User: How can a nanobody grip a surface that mixes acidic loops, arginines and exposed hydrophobic side chains? The target is a DNA-binding protein from Rhodococcus, or possibly one domain of it.

Target: MDSDGPLPVAECRRLLRSVPTGRLVYTEDALPAVRPVTFAALDGDLVIPTGNNPWFDRFDRGVLAFEAGTIDPATRSGWSVLAMGRSRVLSDTDGLIGFADPARVPWRSSRDDRYLVIGIEQISGHRTTLLRPAGDLR

Starting nanobody: QVQLVETGGGLVQPGGSLRLSCTASGFNFPGRRATWYRQAPGKQRELVAVISRSDDITNYTDSVRGRFTISRDNTKNMVYLQMNSLKPEDTAVYYCNVSFLDSWGQGTQVTVSS

Structure prediction before any mutation:
């Protein structure tokens, strides 16, 4: 039932700060692909710990999309925010991630750890209530 | 394509004040977290201060807390560093940066000497 247009950018940014996980949205072999990740929204940046997995190096100096959202199964209502922008894989040698907002980094930060960072260039979102099955017997 | 310009440095006596300014072009500066760094001769660059996009979250390295104030004017695409009670150990080239940009301006020299 969400047909009124996009959520304001400020609300999209607030919602991104309210959840600890989301999904990378990318292209693999000319097909869409999705990967769940832990993240933190640090203002205009999405910061994703890589666990030093070299698989993430594929996104260095590229363009990447990201989605976060929740649907409450009891009410069938929720929200979704889509963000996209340029991505980099980098080590936080200066300690900026923990320095910038210590309260919002939910994981331990180390200078040797590598992070996937998406600088948000476009952001949109919506709230919705999904249809209920007719005659819900369970 | 991104160009960062720092201004406002100079020579000042201990206890004095300076206000540094940073502008950026070719980048959406108001949408990003901004940071001041400094580099003293023979030392590695270090974090000084950070300010969030909306200026509601700031942090400072311990050696400047209470003396330096970071601020921004998003309508002018400007970030500032007000430096009060300057000490000789604050002598450095000061750089601004945004988010995780890996290019740098030339910086602005701050020299504090008696």
């Amino acid at each position: 039932m969400d047909s009124d247009g996009p959520l304001p950018v400020a609300e999209c940014r607030r919602l991104l700060r309210s959840v600890p996980t989301g999904r990378l949205v990318y292209t693999e072999d000319a097909l869409p692909a999705v990967r769940p990740v832990t993240f933190a929204a640090l203002d205009g940046d999405l910061v994703i710990p890589t666990g030093n997995n070299p698989w993430f190096d594929r996104f260095d100096r590229g363009v990447l999309a990201f989605e976060a959202g929740t649907i409450d199964p009891a009410t069938r209502s929720g929200w979704s925010v889509l963000a996209m922008g340029r991505s980099r894989v980098l080590s936080d040698t200066d300690g900026l991630i923990g320095f910038a907002d210590p309260a919002r980094v939910p994981w331990r930060s180390s200078r040797d750890d590598r992070y996937l960072v998406i600088g948000i260039e476009q952001i949109s979102g919506h709230r919705t209530t999904l249809l209920r099955p007719a005659g819900d017997l369970r | 394509q991104v160009q960062l310009v720092e201004t406002g440095g100079g020579l000042v006596q201990p206890g004095g004040s300076l206000r540094l300014s940073c502008t950026a072009s070719g980048f959406n500066f108001p949408g990003r977290r901004a940071t001041w760094y400094r580099q003293a001769p023979g030392k590695q660059r270090e974090l000084v201060a950070v300010i969030s996009r909306s200026d509601d979250i700031t942090n400072y390295t311990d050696s400047v807390r209470g003396r330096f104030t970071i601020s921004r004017d998003n309508t002018k695409n400007m970030v500032y560093l007000q430096m009060n009670s300057l000490k000789p150990e604050d002598t450095a080239v000061y750089y601004c940066n945004v988010s995780f940009l890996d290019s740098w301006g030339q910086g602005t020299q701050v020299t504090v000497s008696s």

Expert: It must accommodate both charges while covering the greasy parts. Every structure and outcome here is computed, not measured. Numbering runs sequentially along each chain rather than following an antibody scheme, and all mutations are in the binder.

User: Ser99 in CDR3 hydrogen-bonds to target Asp45. Is predicted binding worse or better with p.Ser99Leu?

Expert: Neither; unchanged. Leucine rests against target Leu96, perhaps offsetting the lost hydrogen bond. Ser99 stays.

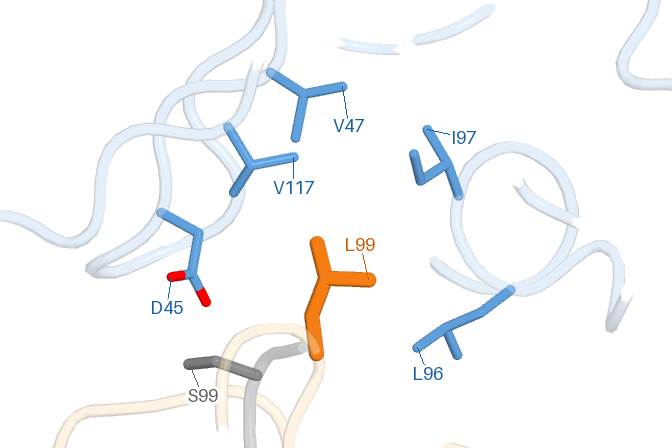
p.Ser99Leu near target Asp45 and Leu96, with the old side chain gray, the new orange and target residues blue. Only one of the repeated predictions is pictured each time, with dashes for its possible hydrogen bonds; some don't hold up in repeat predictions, and the text doesn't count them.

User: Gly31 in CDR1 grazes target Gly44. In CDR2, Arg53 contacts target Asp43 but lies near target Arg13, Ser54 has no steady partner, and Ile57 skims the surface. Is p.Gly31Leu+p.Arg53Ser+p.Ser54Glu+p.Ile57Ser predicted to bind more strongly?

Expert: Yes, and it becomes the running best. Leu31 lies against target Arg13, Ser53 adds a hydrogen bond to target Asp43, Glu54 forms a salt bridge with target Arg17, and Ser57 sits free. Replacing repulsion with attraction near those arginines plausibly contributes, but no mutation can be credited alone.

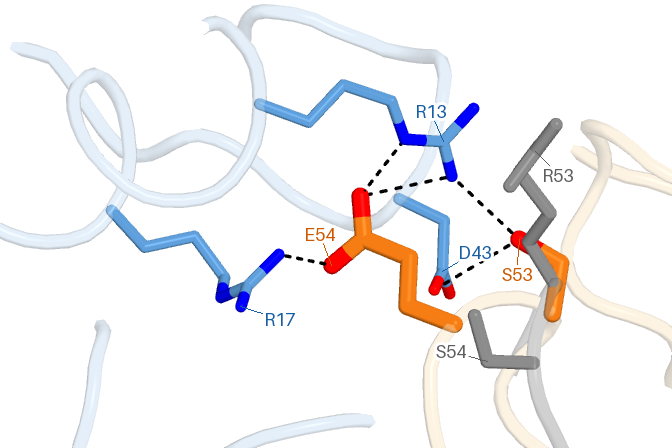
p.Arg53Ser+p.Ser54Glu beside target Arg13, Arg17 and Asp43.

User: Arg32 in CDR1 hydrogen-bonds to the backbone of target Gly44 and Ile120. Does p.Arg32Gly help or hurt in the model?

Expert: Neither. Glycine makes no lasting contact, which suggests those bonds add little overall. The running best keeps Arg32.

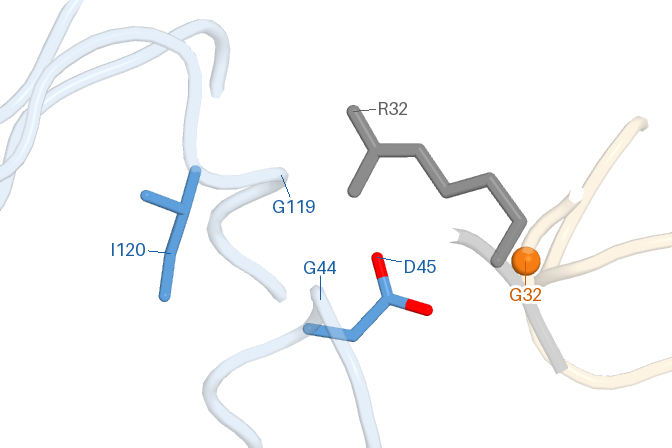
p.Arg32Gly near target Gly44, Asp45 and Ile120.

User: Leu31 touches target Arg13 and Gly44, while Val50 in CDR2 covers target Phe99 and Ala100. How does predicted binding change with p.Leu31Arg+p.Val50Leu?

Expert: It is worse, so neither is kept. Leu50 retains the same partners, but Arg31 only brushes target Arg13 and loses the backbone bond to Gly44. Charge repulsion is plausible, though the larger Leu50 could also matter.

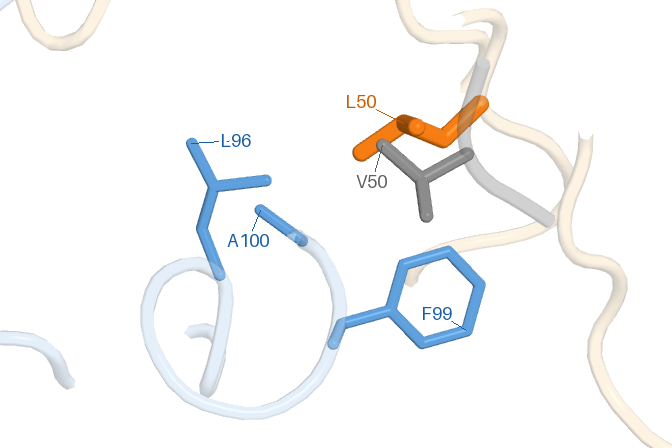
p.Val50Leu beside target Leu96, Phe99 and Ala100.

User: Glu54 pairs with target Arg17, and its backbone bonds to target Asp43. Is p.Glu54Pro a stronger binder in the predictions?

Expert: No, far weaker. Position 54 loses its contacts, and neighboring Ser53 loosens from target Asp43. Proline lacks both the charge and a backbone NH, and may distort the loop. Glu54 stays.

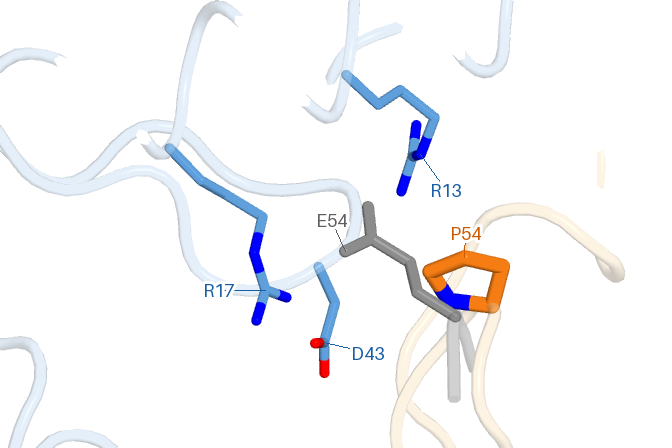
p.Glu54Pro near target Arg13, Arg17 and Asp43.

User: Ala34 in CDR1 has no steady target contact. Is p.Ala34Met expected to help or hurt?

Expert: It helps, and is carried forward. Methionine does not engage the target either, but binder Gly26 and Asn28 gain hydrogen bonds to target Arg86 and Glu121, respectively, while some other contacts fade. It may reposition CDR1 through internal packing.

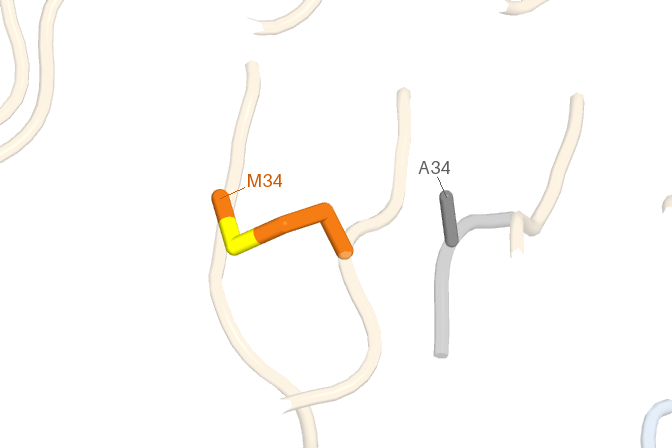
p.Ala34Met, with no target residue close enough to draw.

User: In CDR1, Arg32 and Arg33 now both form salt bridges with target Asp45. Is modelled binding worse or better with p.Arg32Leu+p.Arg33Phe?

Expert: About the same, so both arginines remain. Leu32 touches target Gly44, and Phe33 settles against target Leu42, Asp43 and Leu96. Hydrophobic packing may compensate for the lost bridges and the lost bonds from binder Gly26 and Asn28.

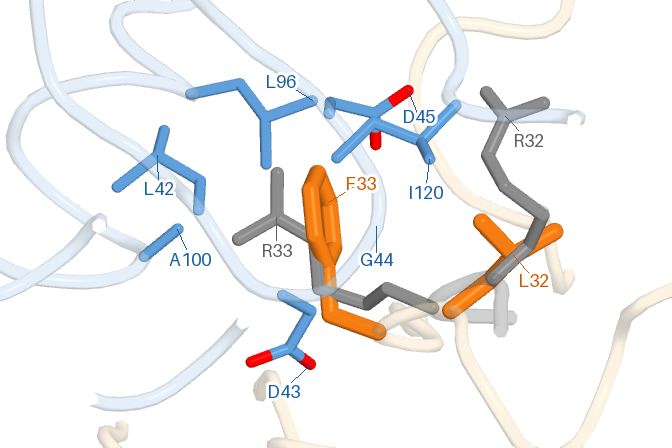
p.Arg32Leu+p.Arg33Phe near target Leu42, Asp43, Gly44, Asp45 and Leu96.

User: Leu101 in CDR3 makes no persistent target contact. Is p.Leu101Gly predicted to bind more strongly than the running best?

Expert: Yes, and it takes over. Gly101 has no partner either, while binder Arg33 trades its bridge to target Asp45 for a bond to the backbone of target Leu96. The contacts do not explain the gain; glycine may relieve loop strain.

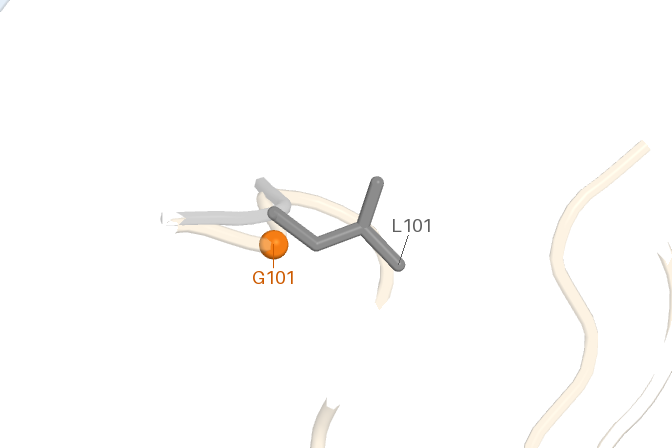
p.Leu101Gly, with no target residue within drawing distance.

User: Asn28 in CDR1 holds target Glu121 through both backbone and side chain. Does p.Asn28Thr help or hurt predicted binding?

Expert: Neither. Threonine loses its own backbone bond but still touches target Glu121 and bonds to its backbone, which apparently suffices. Asn28 stays.

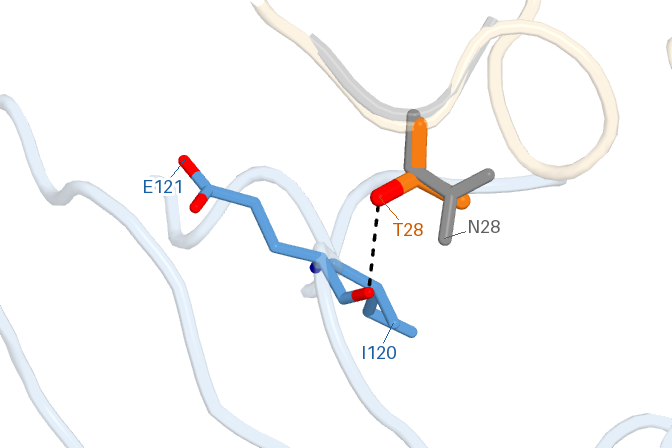
p.Asn28Thr beside target Ile120 and Glu121.

User: In CDR1, Phe27 grazes target Arg86 and Glu121, Pro30 grazes target Arg13, and Arg33 contacts target Asp43 and Leu96. Ser53 bonds to target Arg13 and Asp43. Is computed binding worse or better with p.Phe27Trp+p.Pro30Val+p.Arg33Asn+p.Ser53Ile?

Expert: Much worse, and the candidate is dropped. Trp27 packs more closely and Val30 remains marginal, while Asn33 and Ile53 touch the target without their predecessors' hydrogen bonds. Losing those bonds may be costly, but the effects cannot be separated.

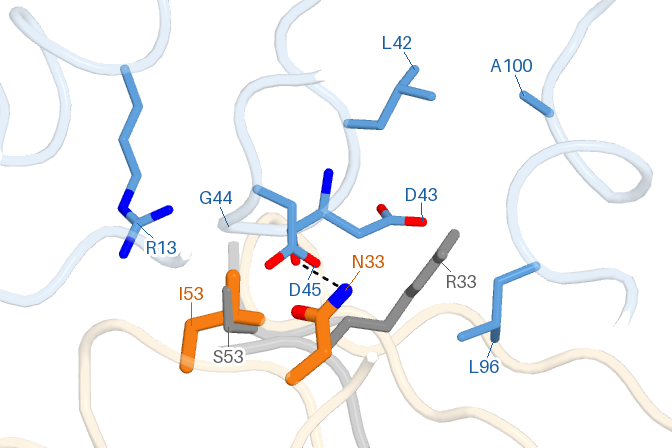
p.Arg33Asn+p.Ser53Ile near target Arg13, Asp43 and Leu96.

User: The backbone of Leu31 bonds to target Arg13 and Gly44. Is p.Leu31Lys expected to be a stronger binder?

Expert: No, far weaker, so Leu31 stays. Lysine lies against target Arg13 but loses the bond to it, and binder Gly26 and Asn28 lose bonds too. Together with the earlier Arg31 candidate, this suggests that positive charge is unwelcome here.

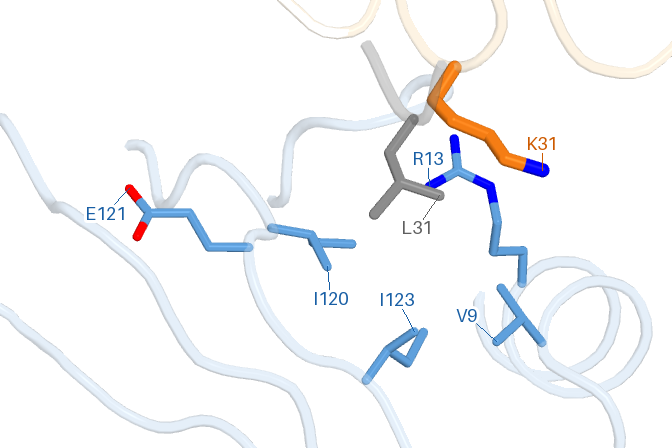
p.Leu31Lys near target Val9, Arg13 and Glu121.

User: Arg32 rests on target Gly44 and Gly119 and pairs with target Asp45. Does p.Arg32Asp help or hurt in the model?

Expert: It hurts greatly and is discarded. Aspartate scarcely reaches target Gly44, and binder Gly26 and Asn28 again lose bonds. Since glycine and leucine are tolerated, repulsion from this acidic patch is a likelier cause than the missing arginine.

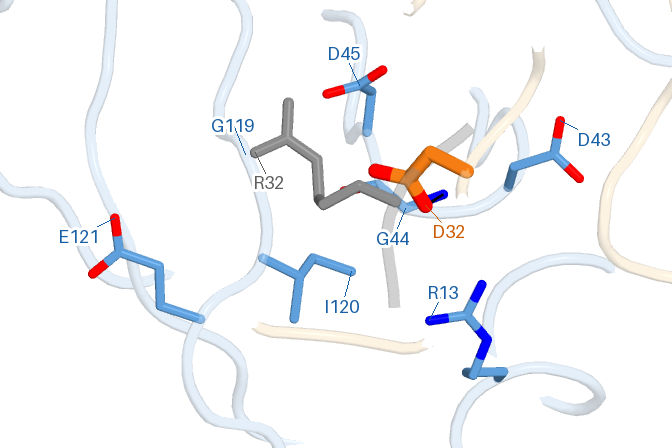
p.Arg32Asp near target Asp43, Gly44, Asp45 and Glu121.

User: Ser53 bonds to target Arg13 and Asp43, and Phe100 in CDR3 nestles among target Asp45, Leu90, Leu96, Ile97 and Val117. Is predicted binding worse or better with p.Ser53Gln+p.Phe100Leu?

Expert: Far worse, so neither is adopted. Gln53 preserves serine's bonds, whereas Leu100 reaches only target Leu96 and Ile97. An underfilled hydrophobic pocket seems the likelier cause, though glutamine may contribute.

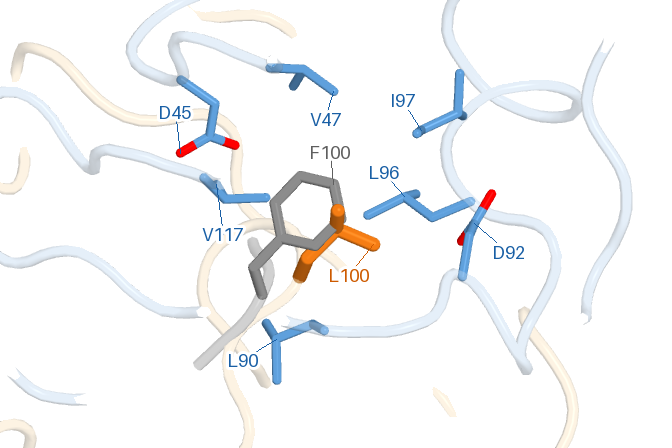
p.Phe100Leu among target Leu90, Leu96, Ile97 and Val117.

User: Ser52 in CDR2 hydrogen-bonds to target Asp43, and Ser99 now only skims target Asp45 and Leu96. Is p.Ser52Asn+p.Ser99Gly modelled as a stronger binder?

Expert: Yes, and it becomes the running best. Asn52 leans on target Asp43 without that bond, and Gly99 remains peripheral. Binder Arg32 gains a bond to target Gly44, while Arg33 leaves target Leu96 to engage target Asp43 and Asp101. The benefit may be indirect and cannot be assigned to either mutation.

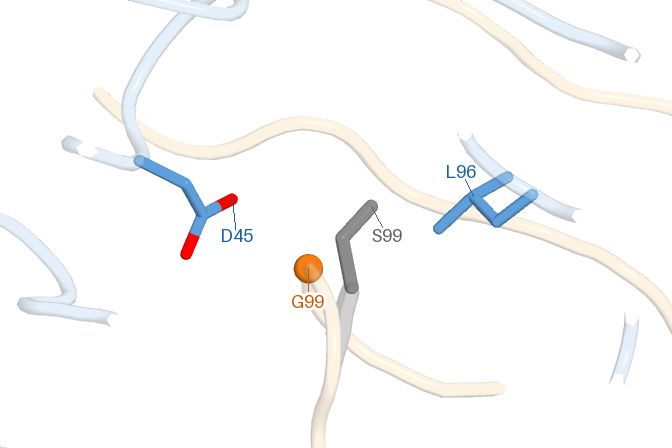
p.Ser99Gly near target Asp45 and Leu96.

User: Asn28 holds target Glu121, Arg32 pairs with target Asp45, Asn59 in CDR2 bonds to the backbone of target Phe99, and Asp102 in CDR3 bridges target Arg61 and Arg88. Is p.Asn28Ser+p.Arg32Glu+p.Asn59Glu+p.Asp102Glu predicted to help or hurt?

Expert: It hurts badly and is set aside. Ser28 disengages, Glu32 faces the like charge of target Asp45, Glu59 loses its hydrogen bond, and Glu102 keeps only target Arg88. Repulsion at position 32 would fit the aspartate result, but any of these could contribute.

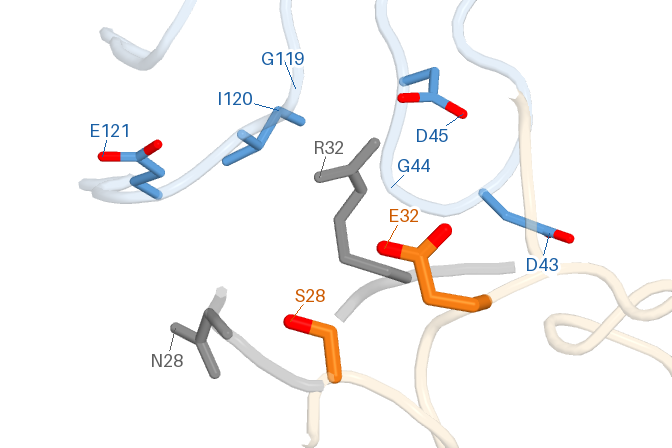
p.Asn28Ser+p.Arg32Glu near target Asp45 and Glu121.

User: Which design is best overall?

Expert: The one carrying p.Gly31Leu+p.Ala34Met+p.Ser52Asn+p.Arg53Ser+p.Ser54Glu+p.Ile57Ser+p.Ser99Gly+p.Leu101Gly. It is predicted to bind far better than the start, with a confidently modelled interface.

Final nanobody: QVQLVETGGGLVQPGGSLRLSCTASGFNFPLRRMTWYRQAPGKQRELVAVINSEDDSTNYTDSVRGRFTISRDNTKNMVYLQMNSLKPEDTAVYYCNVGFGDSWGQGTQVTVSS

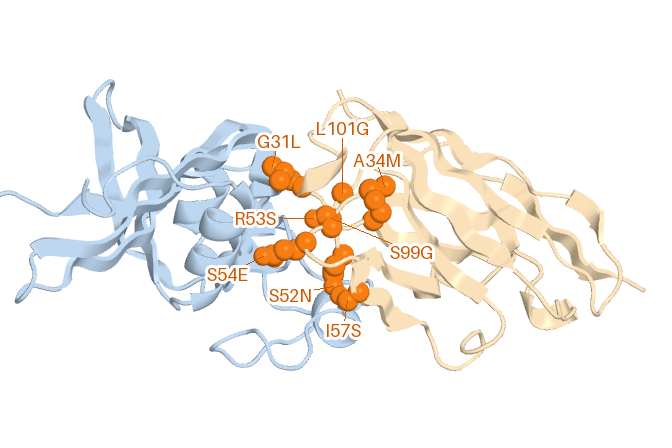
The final complex, with the target pale blue, the binder pale orange and side chains that differ from the start as orange spheres.

User: What does this target want from a binder?

Expert: The predictions favor a large aromatic at binder position 100, in the pocket around target Leu90, Leu96, Ile97 and Val117, with binder Leu47 and Val50 covering target Phe99. Near target Arg13, Arg17 and Asp43, they favor uncharged leucine at 31, a small hydrogen-bonding residue at 53 and glutamate at 54.

Binder Arg32 and Arg33 complement target Asp45 and Asp101, although hydrophobic replacements fare similarly. Binder Asp102 pairs with target Arg61 and Arg88, and asparagine or threonine at 28 suits target Glu121. Away from direct contact, the models prefer methionine at 34 and glycine at 101.

They argue against positive charge at binder position 31, negative charge at 32, proline at 54 and, less certainly, a smaller side chain at 100.